# Designing a nanobody against a PIN-family toxin

The target was a putative PIN-family toxin component of a toxin-antitoxin system from Kosmotogaceae. Its binding site combined helical surfaces with neighbouring loops and presented both hydrophobic and charged side chains.

Target sequence: MRIVLDTNVLVSALINPYGKPAAVLNAILSRFVVPCYDARIIDEYERVLRRPRFQFSNDDIRSLLDFFLREGSFGSPEPVSIKLPDLSDLPFVEVARASGAPIVTGNAKHFPENLARVMSPAMLVDVIHKRY

Starting nanobody (VHH): QVQLQESGGGLVQAGGSLRLSCAASRSFSRPYVTNWYRQPPGMQRELVATISLDGSALYADSVKGRFTISRDRARNTVYLQMNSLKPEDTGVYYCNAVGFGSGGRGLQDYWGQGTQVTVSS

Predicted structure:
């Protein structure tokens, strides 16, 4: 199953290993779920994870992103001419449209559903449990 | 480093049962998953089951209802109970563990050597 993973879900998964975000990351690490991304998305993951307040080690960040690059699906989406509440979310919408994968996010209001499917971490976990 | 040792494979008649074990030399920090994969003869390796740190389990459709994955935390061992075995379950079964190492050593992705399961008709 393919998804586009919102950066905040990835951060939450690493901070709290027992929440729904962590269950999504576990499914990725088990290769039940395939993350879709492009270079802009990977760069955002790295930039956000390196924020000093999280205190993640360089080796943890690099090895996690290397896992995504190895096991995930890289895309080269075409630009979408749209207005979003936060323009930094544009790569997620573009990759979701190109891949047909849902965006997994805790904040659906950032992503217009007429442009891409949007799922909460809890909704994705329910889909995984019904399918597996 | 973590070492994984599979055991419990063998030859069994269709309808029989086997219990596979995957012993780890130490636990991971987080996130932590342990997976069973299998490679049927002449085919690609496929995911069979997974168990997360919190004990949540997922199964491939082909084994759901017949296989059960479980963990003994005291022994750092994960089990795969395989019931109602079919000839199609024949293959090499691999244990795989993914998690972050202690002391910021990065994400670790370890594989065992595999154990043969052969189901005769």
């Amino acid at each position: 199953m393919r998804i586009v993973l919102d950066t905040n879900v990835l951060v939450s998964a690493l901070i709290n290993p027992y929440g729904k975000p962590a269950a999504v990351l576990n499914a990725i690490l088990s290769r039940f779920v395939v993350p879709c991304y492009d270079a802009r998305i990977i760069d955002e993951y790295e930039r956000v994870l390196r924020r000093p307040r999280f205190q993640f080690s360089n080796d943890d960040i690099r090895s996690l992103l290397d896992f995504f690059l190895r096991e995930g699906s890289f895309g080269s989406p075409e630009p979408v001419s749209i207005k979003l509440p936060d323009l930094s979310d544009l790569p997620f919408v573009e990759v979701a449209r190109a891949s047909g994968a849902p965006i997994v996010t805790g904040n659906a209001k950032h992503f217009p559903e007429n442009l891409a499917r949007v799922m909460s971490p809890a909704m994705l976990v329910d889909v995984i449990h019904k399918r597996y | 480093q973590v070492q994984l040792q599979e055991s419990g494979g063998g030859l069994v008649q269709a309808g029989g049962s086997l219990r596979l074990s995957c012993a780890a030399s130490r636990s991971f920090s987080r996130p932590y998953v342990t997976n069973w994969y299998r490679q049927p003869p002449g085919m690609q390796r496929e995911l069979v089951a997974t168990i997360s740190l919190d004990g949540s389990a997922l199964y491939a459709d082909s084994v759901k209802g017949r296989f059960t994955i479980s963990r003994d935390r005291a022994r750092n061992t994960v089990y795969l109970q395989m019931n109602s075995l079919k000839p199609e379950d024949t293959g090499v079964y691999y244990c795989n563990a993914v998690g972050f190492g202690s002391g910021g050593r990065g994400l670790q992705d370890y594989w065992g050597q595999g154990t043969q399961v052969t189901v005769s008709s």

Numbering ran sequentially along each chain, without an antibody scheme. All structures and binding effects came from computation rather than measurement.

Initially, the binder's CDR1 lay against target Pro17 and the helix bearing Asn26, Leu29 and Ser30. CDR2 reached target Tyr18, Phe32 and the C-terminus, while CDR3 covered the target from Ser57 to Arg70 and also met Arg31. Each variant was made from, and compared with, the best design so far, called the parent.

## Variant 1

Mutating leucine 58 to tyrosine and arginine 105 to leucine gave a predicted loss. Like the leucine, binder Tyr58 rested against target Phe32, Ile128, His129 and Tyr132, while position 105 still only grazed target Asp59 and Asp60. The contacts did not explain the loss, although removing a positive charge near those acids may have contributed.

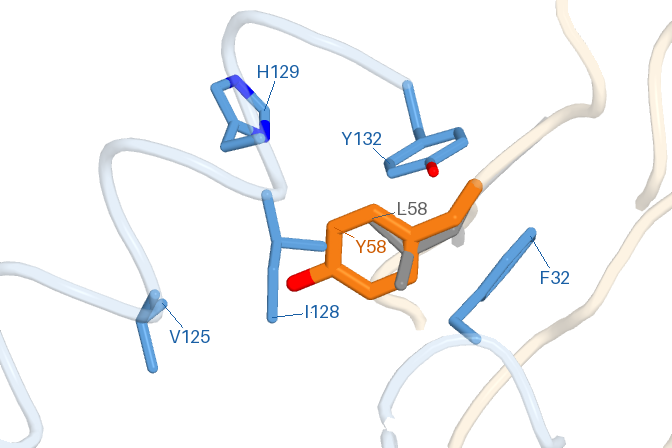
Leucine 58 to tyrosine beside target Phe32, Ile128, His129 and Tyr132, with the old side chain gray, the new one orange and target residues blue. These views use one predicted model apiece and draw its polar contacts as dashes; the description keeps to bonds found in a majority of the models.

## Variant 2

This variant combined arginine 30 to proline, asparagine 35 to lysine, threonine 50 to serine and phenylalanine 100 to tyrosine, and ranked far worse. The original residues had touched target Pro17, Ser30, Phe32 and the patch of Leu14, Asp60 and Leu64. The new complex could not be modelled reliably, leaving the cause unresolved.

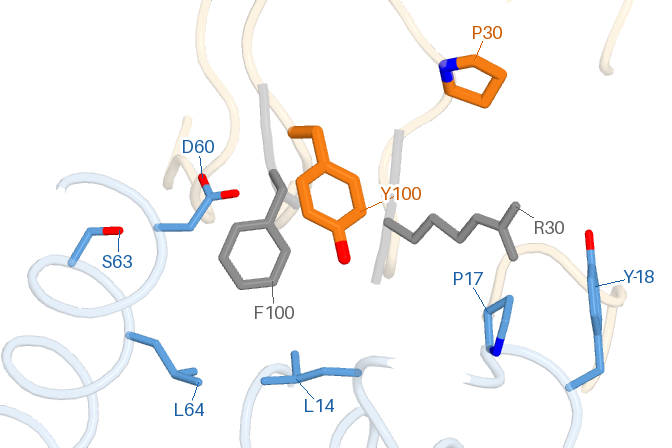
Phenylalanine 100 to tyrosine and arginine 30 to proline, superimposed on the parent's pose near target Leu14, Pro17 and Leu64.

## Variant 3

The predicted effect of glycine 106 to asparagine with aspartate 109 to methionine was strongly negative. In the parent, the Gly106 backbone hydrogen-bonded to target Asp60, and Asp109 formed salt bridges with target Arg31 and Arg70. Methionine's lack of charge offered a plausible reason, but no dependable structure emerged to check it.

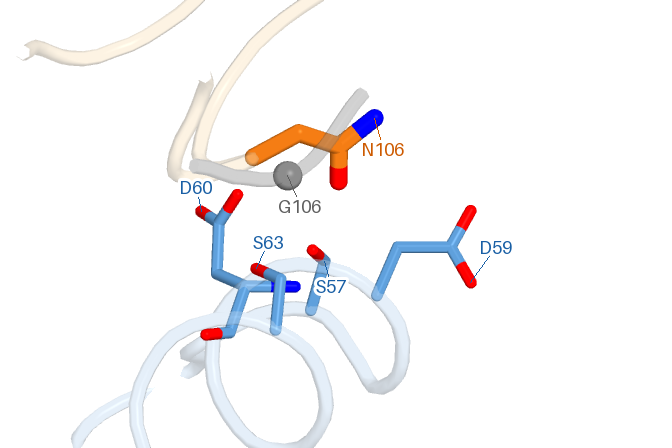
Glycine 106 to asparagine, laid over the parent's pose beside target Ser57, Asp59, Asp60 and Ser63.

## Variant 4

Asparagine 35 to threonine, threonine 50 to lysine, phenylalanine 100 to arginine and glycine 106 to aspartate together produced a large predicted loss. The binder's placement became uncertain. The parent's geometry suggested poor matches, with positive charges beside hydrophobic target Phe32, Leu14 and Leu64, and an acid beside target Asp60.

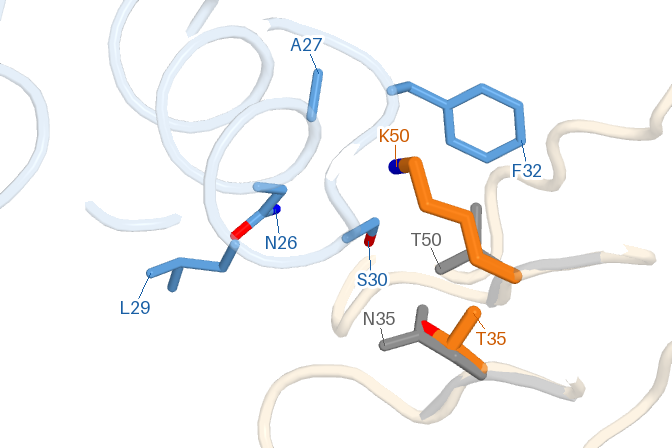
Threonine 50 to lysine and asparagine 35 to threonine, placed on the parent's pose near target Ser30 and Phe32.

## Variant 5

With arginine 30 to aspartate, asparagine 96 to aspartate, phenylalanine 100 to serine and glycine 106 to glutamate, the design was expected to be a much weaker binder. No trustworthy pose showed what became of the parent's contacts, including the hydrogen bond from Asn96 to target Arg31. Serine may have sacrificed packing against target Leu14 and Leu64, and glutamate may have repelled target Asp60.

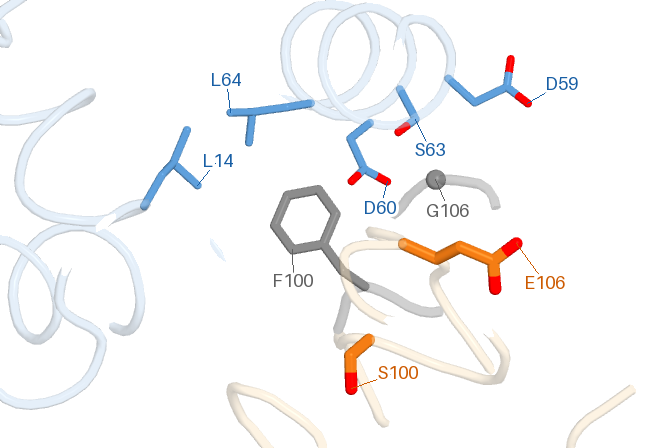
Glycine 106 to glutamate and phenylalanine 100 to serine, overlaid on the parent's pose near target Leu14, Asp60 and Leu64.

## Variant 6

Changing valine 33 to phenylalanine and serine 52 to threonine caused a large predicted loss. The ring kept valine's contacts with target Asn26 and Leu29 and added Ser30, but position 52 now scarcely reached Asn26. Binder Pro31 shifted from target Leu25 and Leu29 to Pro17, and binder Asn96 lost its hydrogen bond. Added bulk against the helix may have displaced the binder.

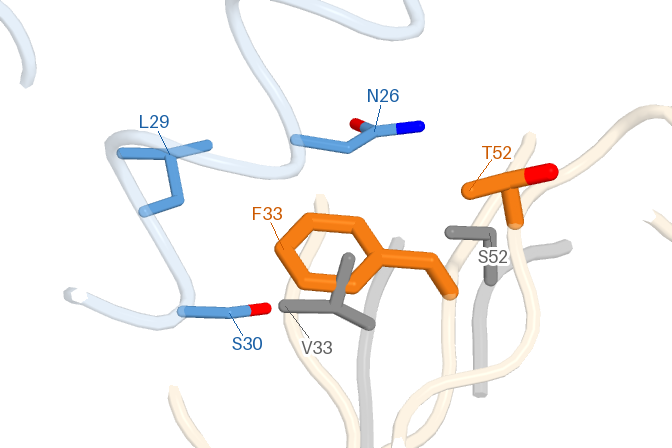
Valine 33 to phenylalanine and serine 52 to threonine beside target Asn26, Leu29 and Ser30.

## Variant 7

A variant carrying valine 33 to threonine, serine 52 to aspartate, glycine 106 to tyrosine and leucine 107 to threonine ranked far worse. Binder Leu107 had nestled against target Leu29, Ser63, Leu64 and Phe67, with Val33 also covering Leu29. Polar threonines may have suited this largely hydrophobic surface poorly, though the new arrangement was too uncertain to tell.

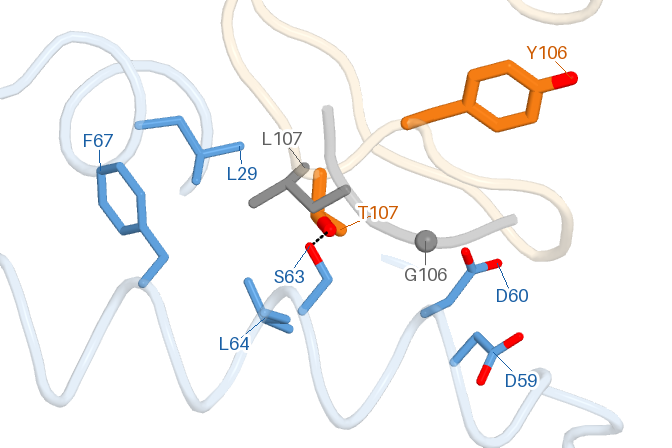
Leucine 107 to threonine and glycine 106 to tyrosine near target Leu29, Asp60, Leu64 and Phe67.

## Variant 8

Threonine 50 to valine and tyrosine 59 to tryptophan left the ranking about unchanged, and the parent was retained. Binder position 50 kept target Ser30 but lost Phe32, while position 59 stayed peripheral, brushing target Tyr132. Binder Tyr37 lost its hydrogen bond to target Arg31 without an evident net cost.

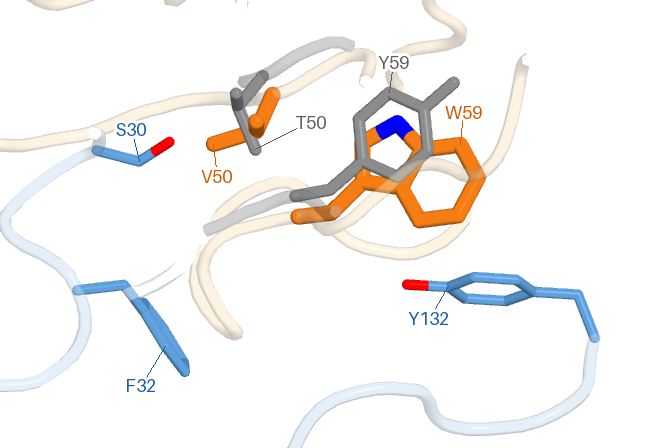
Threonine 50 to valine and tyrosine 59 to tryptophan with target Ser30, Phe32 and Tyr132.

## Variant 9

For proline 31 to isoleucine with valine 98 to threonine, the predicted effect was negative. Binder position 31 exchanged target Leu25 and Leu29 for Leu14 and Pro17, and Thr98 did not maintain valine's contact with Leu29. Binder Leu107 also stopped packing against target Ser63 and Leu64. Reduced hydrophobic coverage apparently outweighed a new backbone hydrogen bond between binder Tyr59 and target Tyr132.

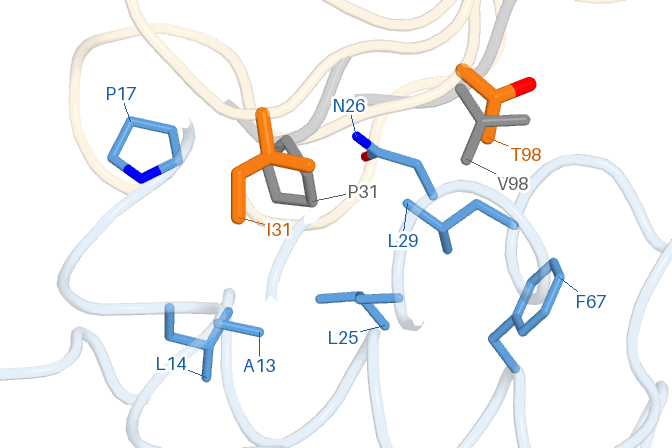
Proline 31 to isoleucine and valine 98 to threonine among target Leu14, Pro17, Leu25 and Leu29.

## Variant 10

After mutation of valine 33 to tyrosine and aspartate 109 to asparagine, the nanobody was expected to be a far weaker binder. Tyr33 added contact with target Ser30 and a hydrogen bond to the Leu29 backbone. However, neutral Asn109 lost the salt bridges to target Arg31 and Arg70, and binder Tyr37 lost its bond to Arg31. Lost charge, added bulk or both could have been responsible.

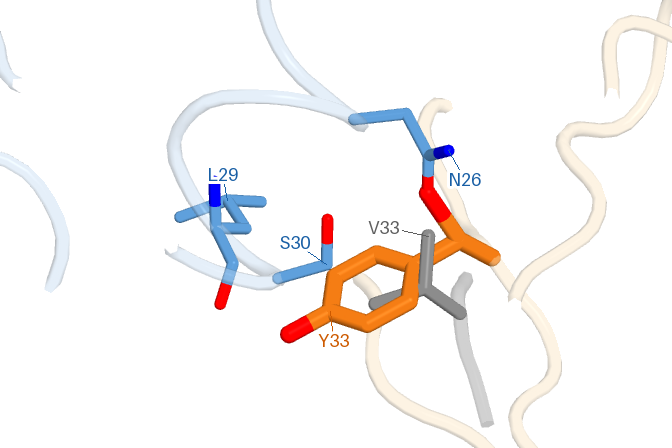
Valine 33 to tyrosine next to target Asn26, Leu29 and Ser30.

## Variant 11

Proline 31 to tyrosine, phenylalanine 100 to arginine, arginine 105 to lysine and leucine 107 to histidine brought a large predicted loss. Binder Phe100 and Leu107 had jointly covered target Leu14, Leu29, Leu64 and Phe67. More polar replacements probably matched that surface poorly, but the variant could not be positioned with confidence.

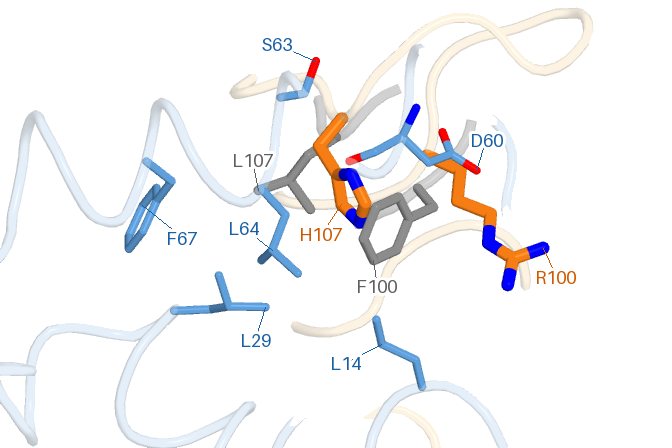
Leucine 107 to histidine and phenylalanine 100 to arginine near target Leu14, Leu29, Leu64 and Phe67.

## Variant 12

With glycine 104 to glutamate and glycine 106 to phenylalanine, the design ranked far worse. The glycine backbones had hydrogen-bonded to target Ser57 and Asp60, respectively. No reliable model emerged, but side chains may have hindered this close approach, and glutamate would have added negative charge near an acidic surface.

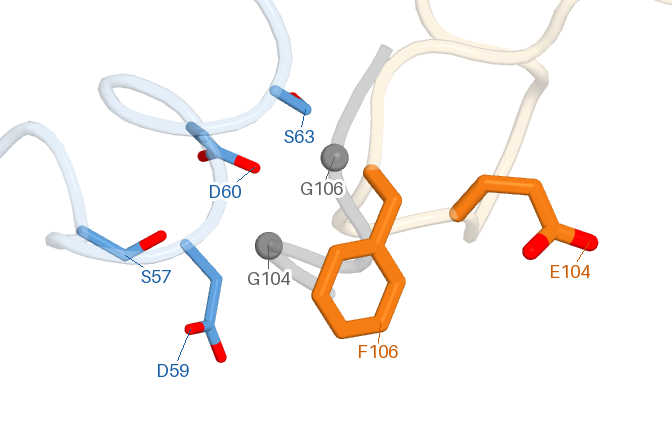
Glycine 106 to phenylalanine and glycine 104 to glutamate beside target Ser57, Asp59 and Asp60.

## Variant 13

Leucine 53 to histidine and serine 56 to glycine yielded a predicted gain, and this variant became the parent. Leucine had touched only target Tyr18, whereas histidine, a ring able to donate hydrogen bonds, also lay against Pro17 and bonded to its backbone. Gly56 lightly touched target His129. Binder Arg30 gained packing and a hydrogen bond with target Tyr18, although binder Pro31 loosened from target Leu25 and Leu29. Closer engagement of the Pro17 loop was a plausible explanation, but neither mutation was tested alone.

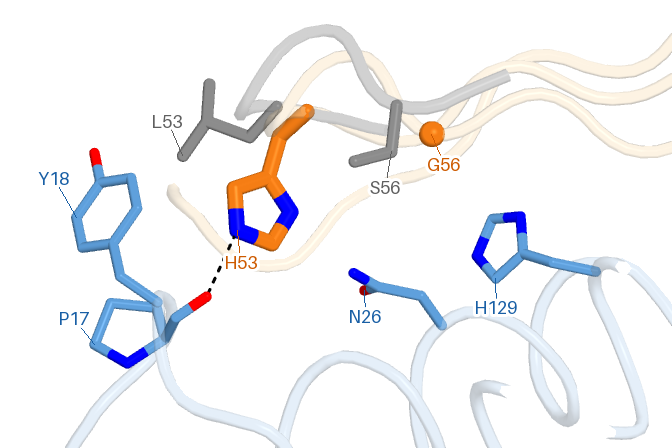
Leucine 53 to histidine and serine 56 to glycine with target Pro17, Tyr18 and His129.

## Variant 14

Serine 52 to asparagine with valine 98 to isoleucine had a negative predicted effect. The larger Ile98 reached target Phe67 as well as Leu29, but Asn52 retained little contact with target Asn26. Binder Arg30 lost target Tyr18, and binder Val33 lost Leu29. These losses seemingly outweighed the additions, which included hydrogen bonds from binder Asn35 and Thr50 to target Ser30.

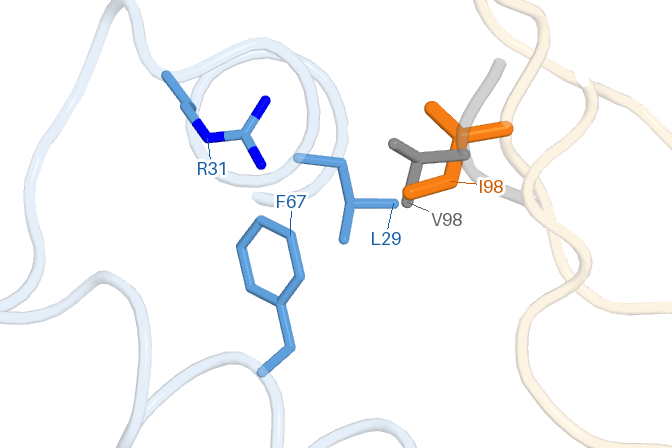
Valine 98 to isoleucine beside target Leu29, Arg31 and Phe67.

## Variant 15

Combining proline 31 to arginine, serine 52 to aspartate, aspartate 54 to glutamate and phenylalanine 100 to leucine gave a variant that ranked better and replaced the parent. Proline had only skimmed target Leu25 and Asn26, whereas the long arginine hydrogen-bonded to the target's Leu14 backbone and lay against Pro17. Binder Asp52 and Glu54 made little or no contact, Leu100 kept only target Asp60, and His53 lost its hold on target Pro17 and Tyr18. The arginine may have compensated, although its contribution was not isolated.

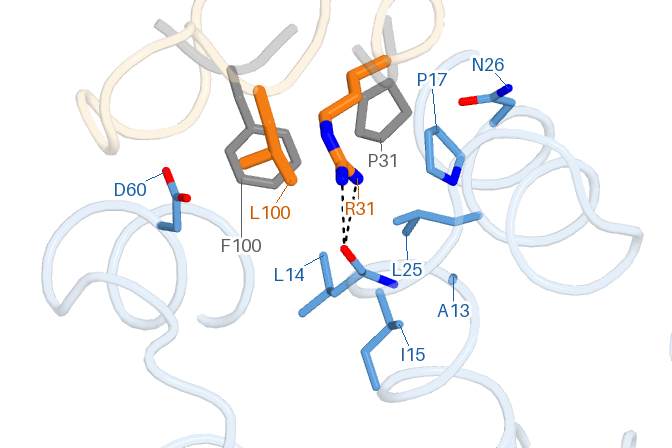
Proline 31 to arginine and phenylalanine 100 to leucine near target Leu14, Pro17 and Asp60.

## Variant 16

With threonine 50 to serine and aspartate 109 to glutamate, the design was expected to be a stronger binder, and both mutations were carried forward. The smaller Ser50 kept target Phe32 but released Ser30, while Glu109 preserved the parent's salt bridge to target Arg31. The binder's own Arg31 gained a hydrogen bond to the target's Ala13 backbone and packing against Leu14, suggesting that the binder had settled more closely there.

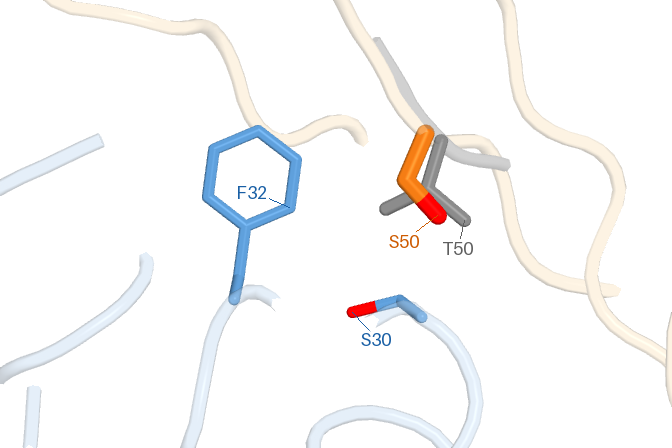
Threonine 50 to serine beside target Ser30 and Phe32.

## Variant 17

The predicted effect of arginine 30 to proline and threonine 34 to methionine was roughly neutral, so neither was kept. Binder position 30 retained target Tyr18 but lost Pro17, and position 34 had no stable target contact before or after. Arginine therefore appeared dispensable at position 30 in this parent.

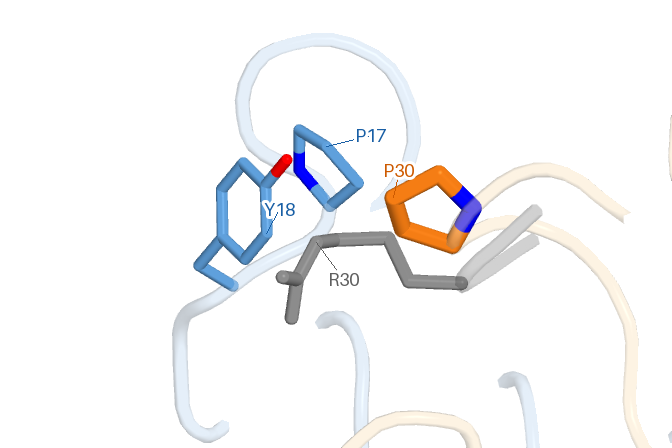
Arginine 30 to proline next to target Pro17 and Tyr18.

## The final design and what the target favored

Variant 16 was the best overall, ranking far better than the start, with a confidently predicted interface. It accumulated the mutations of variants 13, 15 and 16.

Final sequence: QVQLQESGGGLVQAGGSLRLSCAASRSFSRRYVTNWYRQPPGMQRELVASIDHEGGALYADSVKGRFTISRDRARNTVYLQMNSLKPEDTGVYYCNAVGLGSGGRGLQEYWGQGTQVTVSS

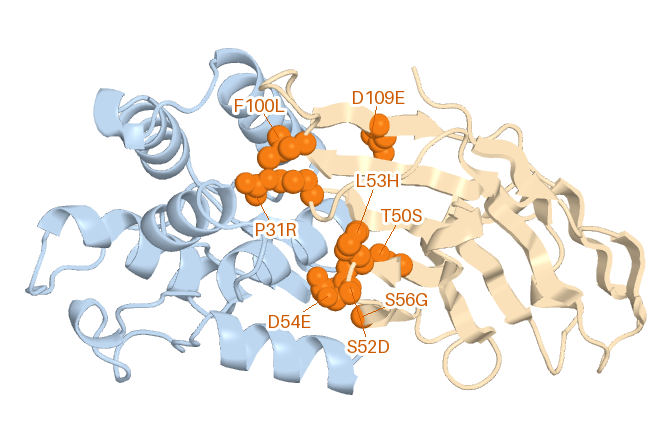
The final complex, with the target pale blue, the binder pale orange and side chains differing from the start as orange spheres.

The predictions favored moderately sized hydrophobic side chains against the target's helices. Binder Val33, Val98 and Leu107 shared target Leu29, and Leu107 also reached Phe67. Binder Leu47 and Leu58 covered target Phe32, with Leu58 extending to the C-terminus, where framework Asp61 paired with target Arg131 and Lys64 bonded to the backbone.

Around this core, the predictions favored an acid at binder position 109 facing target Arg31, and a long hydrogen-bond donor, arginine, at binder position 31 reaching the backbone of target Ala13 and Leu14. Glycines at 104 and 106 held the CDR3 backbone against target Ser57 and Asp60. A small residue suited binder position 50, and either phenylalanine or leucine was accommodated at 100.

The predictions disfavored variants with aromatic bulk at binder position 33, polar replacements at 98, 100 or 107, a neutral residue at 109, or a side chain at 106. Because mutations always came in groups, these preferences remained inferences about computed binding.